Substitutions in a minibinder against nitrogen regulation protein NR(I)

How can a small protein cover a greasy surface while accommodating both negative and positive charges beside it? This site on nitrogen regulation protein NR(I), from Alcaligenaceae, poses that problem to a 65-residue helical minibinder.

Target sequence: MTKILIVDDEPLIAELLQDRLEAEGFEVVTQHNGLDALQTMLTLRPDLVISDLMMPSMGGVPMLTAMQENAYLADTPVILMSGRPEDDVPQDCRNYKAFLRKPMKLDDVVETVQRVTAGG

Starting binder sequence: PNGMQRAALRAEIKALKAILISLMNMLVDELDHPTEGSRERIVSLRRQIKETTDKIGAVHRKVAA

Co-folded model of the target and the binder:
Amino acid sequence: MTKILIVDDEPLIAELLQDRLEAEGFEVVTQHNGLDALQTMLTLRPDLVISDLMMPSMGGVPMLTAMQENAYLADTPVILMSGRPEDDVPQDCRNYKAFLRKPMKLDDVVETVQRVTAGG
Amino acid sequence: PNGMQRAALRAEIKALKAILISLMNMLVDELDHPTEGSRERIVSLRRQIKETTDKIGAVHRKVAA
């Protein structure tokens, strides 16, 4: 069963995403900041991380940087979500498989997840 | 709240989530394919999304109490 970690500091958004992805047959765990997410990745070893870019404490860019520095996490595929344009992501932090501009439809998230996990 | 009250609150959350998802889809459509009147409709949709989100939060607090 494909394991997905959702990282979003807005609990309702995480809840909606989890509800929908579990209905599609994915195993889903949620975290609400990048630091907790990194700790969870080391034990859960998710097949995919879906992360908001803008979060308090540790946002998506520092989280991606920390993942790149860890041999166990460097190849884990990431989908970023943001209300800001993709051009705002630093060029040296483009090691993700897809970018979803908020607001977005849950159907589009599912389609993106299926594409990223199927291409593996 | 007792078991029947808690079940009713969770059913309300489910219904509010469905409304929220529909409003989010409508907002995406307006942003991606603007037509005449889209600006006013976007303002209204964002207000309704905030109101629905606040209602879900309030119901969640009632379940937790």

The target's helices supply nonpolar L12, I13, L16 and L106 and acidic E15 and D19, while a loop supplies P103, M104 and basic K105. All structures and binding outcomes here are predicted, and none is measured. Each design is compared with the parent sequence, meaning the best-ranked binder so far, and substitutions are always in the binder.

Problem: I49, in binder helix 2, makes no steady contact with the target. Assess whether I49E damages binding.

Solution: It doesn't; predicted binding improves, and I49E joins the parent sequence. E49 makes no steady contact either, so the interface contacts do not explain the gain.

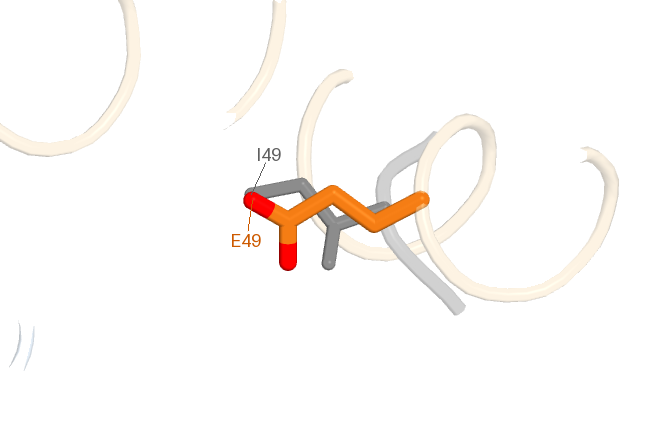
Close-up of I49E, with the old side chain gray and the new one orange; target residues, blue in other close-ups, are too distant to be drawn. These views use one predicted model apiece and draw its polar contacts as dashes; the text goes by what most predictions agree on, which may be fewer bonds.

Problem: In binder helix 1, K17 lies against target E15 and L16 and forms salt bridges with E15 and D19, while L31 rests on target P103. Do K17Q and L31R together strengthen binding?

Solution: No, predicted binding gets far weaker, and the pair is dropped. The binder can no longer be placed reliably. Removing a charge beside the acids or adding one beside proline could each be costly, but this design cannot separate them.

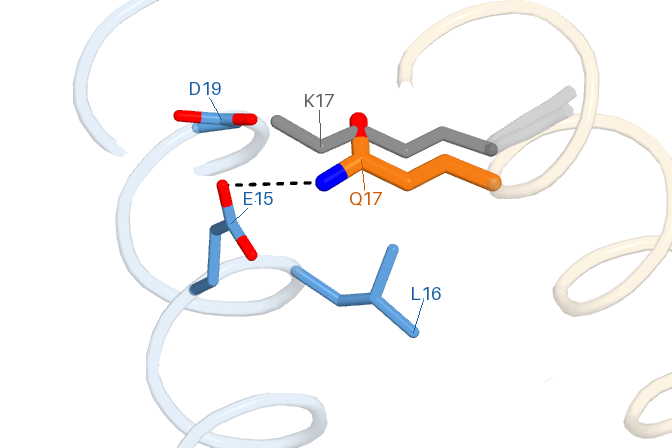
K17Q beside target E15, L16 and D19.

Problem: Binder I13 grazes target E15, and binder N25 leans on target K105, both from helix 1. What happens to binding when the binder carries I13W and N25S?

Solution: Binding is predicted to deteriorate sharply, and neither substitution is kept. No dependable bound structure emerges. The bulk of tryptophan, the shorter reach of serine, or both may be responsible.

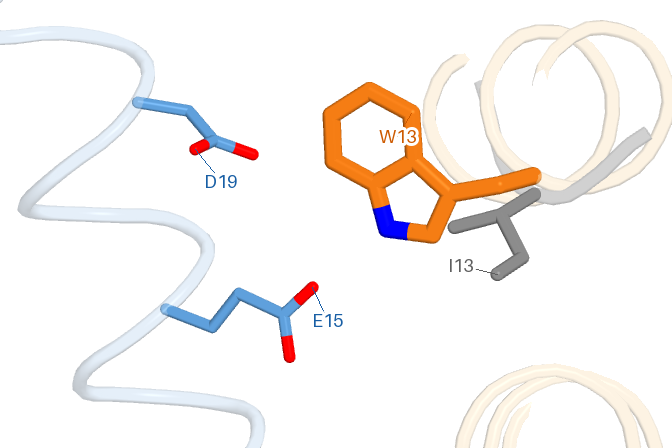
I13W, overlaid on the parent's pose, with target E15 and D19.

Problem: D29, in binder helix 1, forms a salt bridge with target K105. Is the D29L design predicted to bind more strongly?

Solution: No, it is predicted to bind far more weakly, so D29 stays. The bound arrangement becomes uncertain. Leucine resembles aspartate in shape but has no charge, which suggests that pairing with the target's lysine matters.

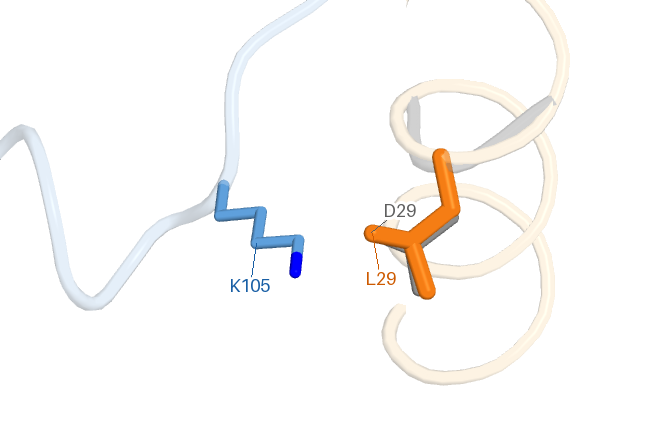
D29L, superimposed on the parent's pose, with target K105.

Problem: K14, in binder helix 1, has no lasting target contact. How should the K14A design rank against the parent sequence?

Solution: About level in predicted binding, and it is not adopted. A14 also stays out of the interface, which is probably why removing this charge matters little.

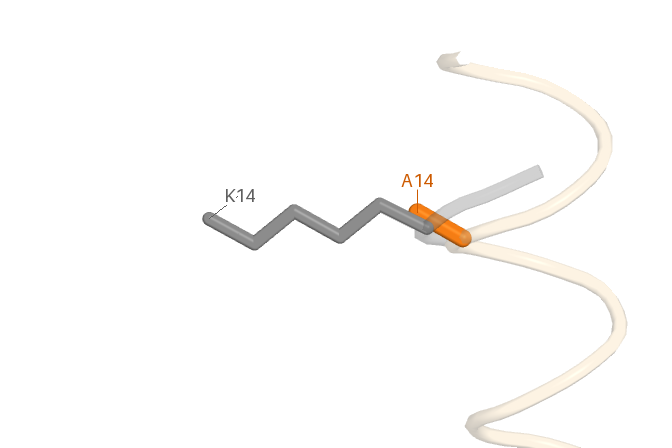
K14A, with no target residue near enough to show.

Problem: H60, in binder helix 2, hydrogen-bonds to target E15. Does H60I make a better or a worse binder?

Solution: A much worse binder, by prediction, and H60 remains. The complex cannot be modelled with confidence. Isoleucine's side chain cannot hydrogen-bond, so it probably deprives the target's carboxylate of a useful partner.

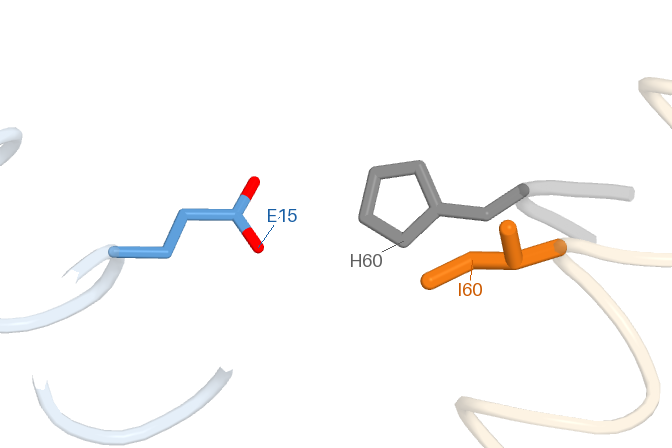
H60I next to target E15.

Problem: I21, in binder helix 1, nestles against target L16 and L106. Assess whether I21V damages binding.

Solution: It doesn't; computed binding is stable, though without a gain the parent sequence keeps I21. Valine, one carbon smaller, still meets L106 but loses L16. That part of the packing appears dispensable.

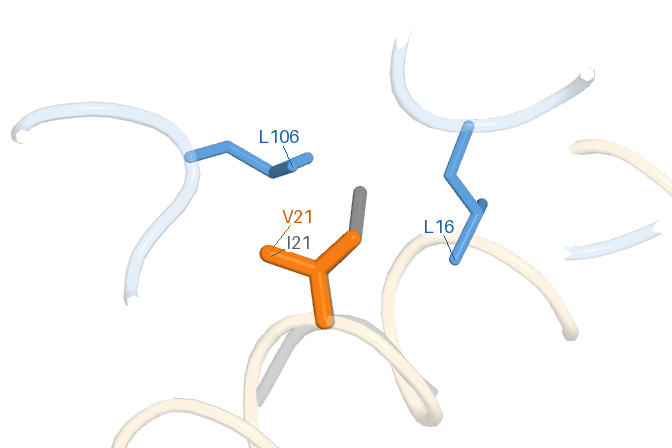
I21V with target L16 and L106.

Problem: Binder K17 reaches from helix 1 to touch target E15 and L16 and pair with the charges of E15 and D19. Does K17M strengthen binding?

Solution: No, modelled binding gets much weaker, and the substitution is discarded. No reliable placement is found. Methionine offers a long, flexible chain without lysine's terminal amino group, suggesting that nonpolar packing cannot replace lysine's particular fit to the acids.

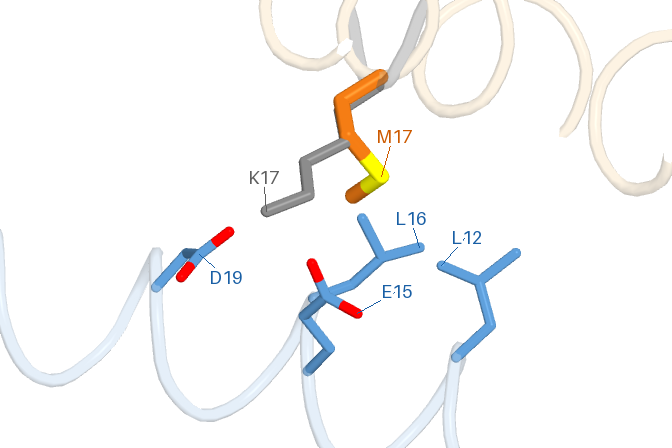
K17M, laid over the parent's pose, with target L12, E15, L16 and D19.

Problem: N25, in binder helix 1, sits against target K105. What happens to binding with N25A?

Solution: Binding is expected to deteriorate greatly, so N25 is retained. The binder's position on the target becomes doubtful. Alanine generally suits helices, so the likelier cost is losing a larger, polar side chain beside the target's lysine.

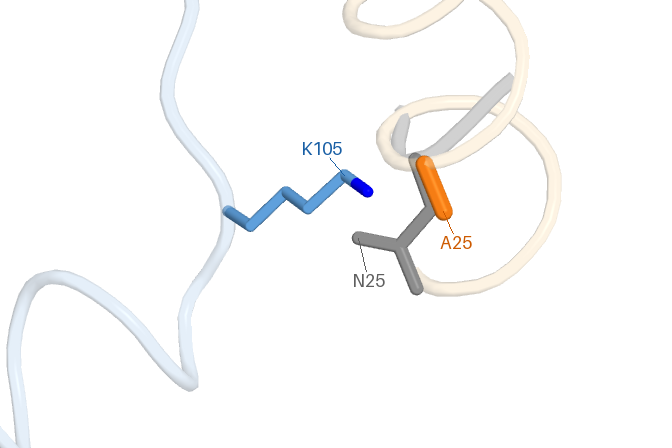
N25A, overlaid on the parent's pose, with target K105.

Problem: L31, in binder helix 1, contacts target P103. Is the L31M design predicted to bind more strongly?

Solution: No, it appears comparable in the prediction and is not carried forward. M31 also rests on P103, whose nonpolar ring seems to accept either of these similarly sized hydrophobic side chains.

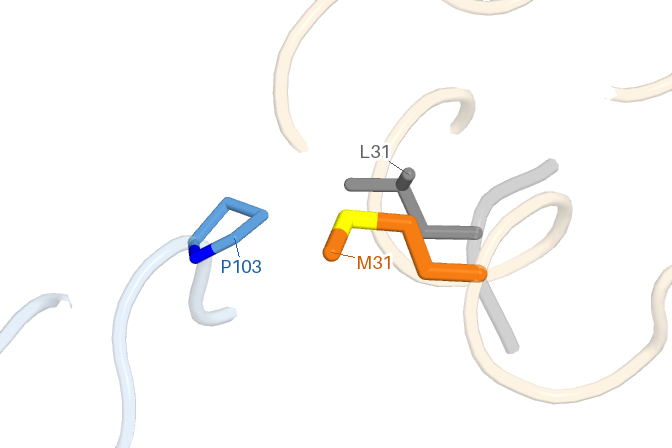
L31M beside target P103.

Problem: In binder helix 1, N25 touches target K105, and V28 fits against target P103, M104 and K105. How should a design with N25Y and V28D rank against the parent sequence?

Solution: Far below it in predicted binding, and both are set aside. There is no trustworthy complex to inspect. Tyrosine may crowd the loop, and aspartate may be costly to bury even near a lysine, but neither effect is isolated.

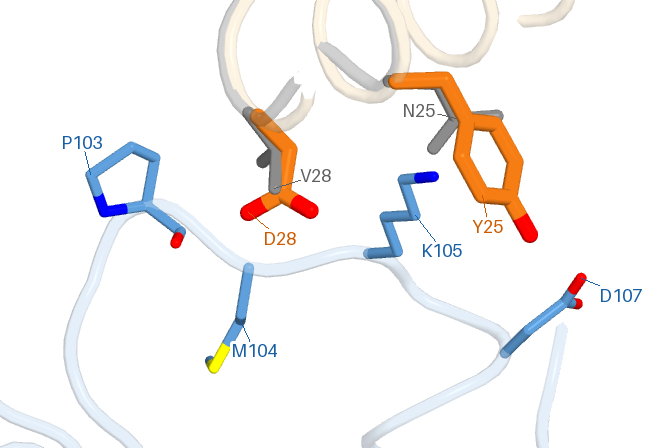
V28D and N25Y, superimposed on the parent's pose, with target P103, M104, K105 and D107.

Problem: M26, in binder helix 1, has no steady target contact, while T53, in helix 2, presses on target L12. Do M26Q and T53A make a better or a worse binder?

Solution: A better binder, as computed, and both join I49E in the parent sequence. Q26 makes no steady contact, and A53 only brushes L12, so the contacts leave the gain unexplained. Alanine's preference for helices might help, but neither substitution can be credited alone.

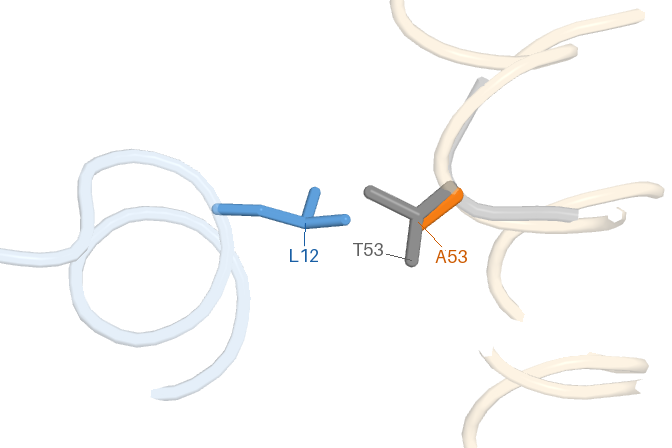
T53A near target L12.

Problem: V63, near the end of binder helix 2, does not consistently touch the target. Assess whether V63L damages binding.

Solution: It doesn't; predicted binding holds steady, and the parent sequence is unchanged. L63 gains no regular contact, so its extra carbon probably has little to act on.

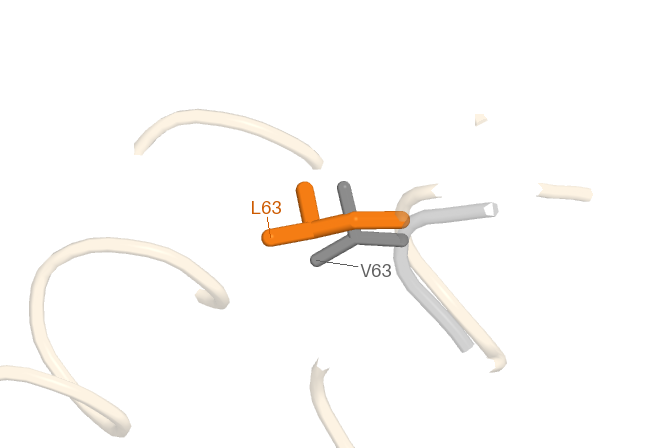
V63L, with no target residue within drawing range.

Problem: L20, in binder helix 1, lies against target L12 and L16 in the current parent sequence. Does L20Y strengthen binding?

Solution: Yes, it strengthens predicted binding and is carried forward. Y20 touches the same two leucines, while binder M24 switches from target L16 to L106. The broad aromatic ring may cover the nonpolar patch more fully, and the neighboring rearrangement may contribute.

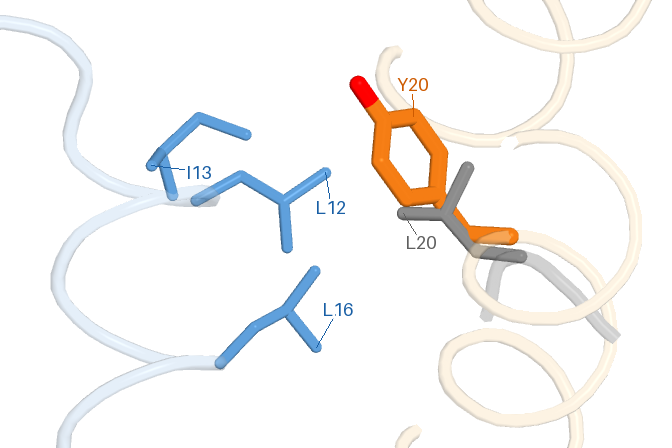
L20Y with target L12, I13 and L16.

Problem: I56, in binder helix 2, meets target L12. What happens to binding when the binder carries I56V?

Solution: Modelled binding stays roughly level, so I56 is kept. V56 still reaches L12, and binder Y20 picks up a contact with target I13 without evident benefit. Either branched side chain seems adequate.

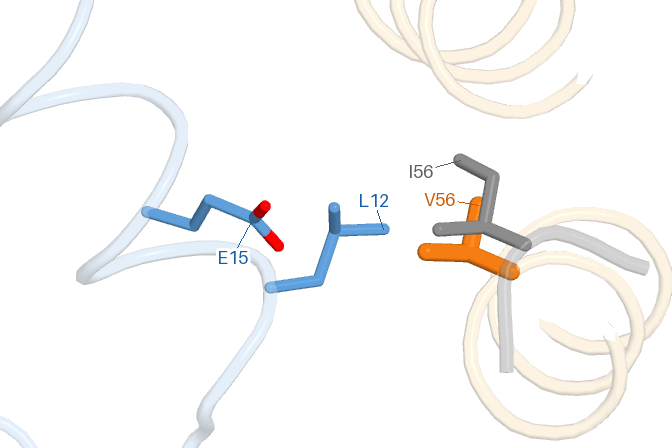
I56V with target L12 and E15.

Problem: K17, in binder helix 1, still touches target E15 and L16 and bridges to E15 and D19. Is the K17R design predicted to bind more strongly?

Solution: No, it is predicted to bind far more weakly and is rejected. R17 preserves the packing and both salt bridges, but binder H60 loses its hydrogen bond to target E15. Arginine's larger charged group may disturb how the two binder residues share that glutamate.

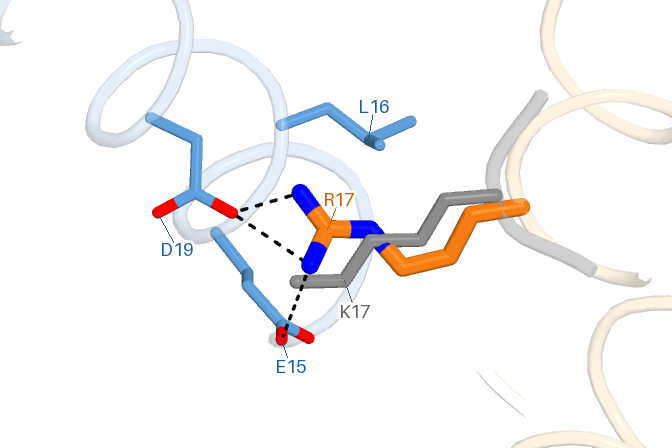
K17R beside target E15, L16 and D19.

Problem: From helix 1, binder K17 pairs with both target acids, E15 and D19, and rests against E15 and L16. How should the K17H design rank against the parent sequence?

Solution: Far below it in computed binding, so lysine stays. H17 retains the packing and hydrogen-bonds to E15, but forms neither salt bridge. Histidine is shorter and mostly neutral; taken with the arginine result, this suggests that both charge and geometry matter.

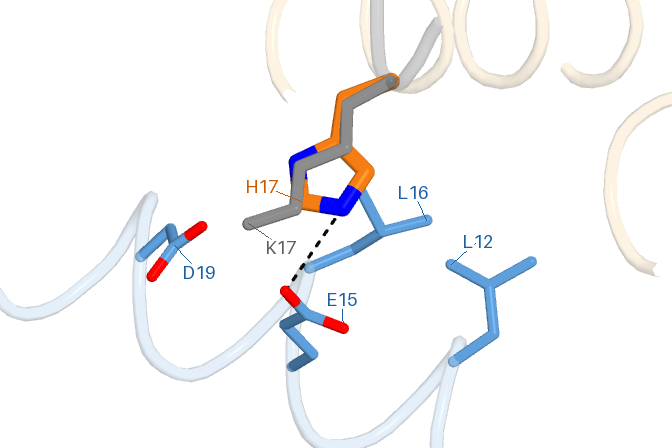
K17H with target L12, E15, L16 and D19.

The best design overall carries L20Y, M26Q, I49E and T53A. It ranks far above the start in predicted binding, and its interface is modelled with confidence.

Final binder sequence: PNGMQRAALRAEIKALKAIYISLMNQLVDELDHPTEGSRERIVSLRRQEKETADKIGAVHRKVAA

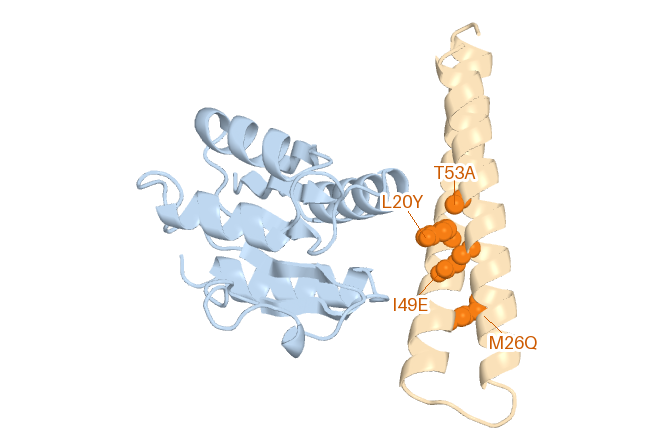
The final complex, with the target pale blue, the binder pale orange and side chains that differ from the start as orange spheres.

The predictions favor a binder that covers the target's leucines and supplies specific polar partners for the nearby charges. Target E15 and D19 are best served by binder K17, with H60 hydrogen-bonding to E15. Target K105 favors an acid at binder position 29 and asparagine at 25. Avoid methionine, histidine or even arginine at 17, and avoid trading the polar groups at 25, 29 and 60 for hydrocarbon.

The nonpolar contacts appear more forgiving. Tyrosine is favored over leucine at binder position 20, against target L12 and L16, while positions 21 and 56 accept isoleucine or valine and binder M24 meets target L106. Binder L27, V28 and L31 cover the target loop around P103, with methionine tolerated at 31. Keeping 28 and 31 nonpolar is the cautious choice, although charges there are tested only alongside other substitutions.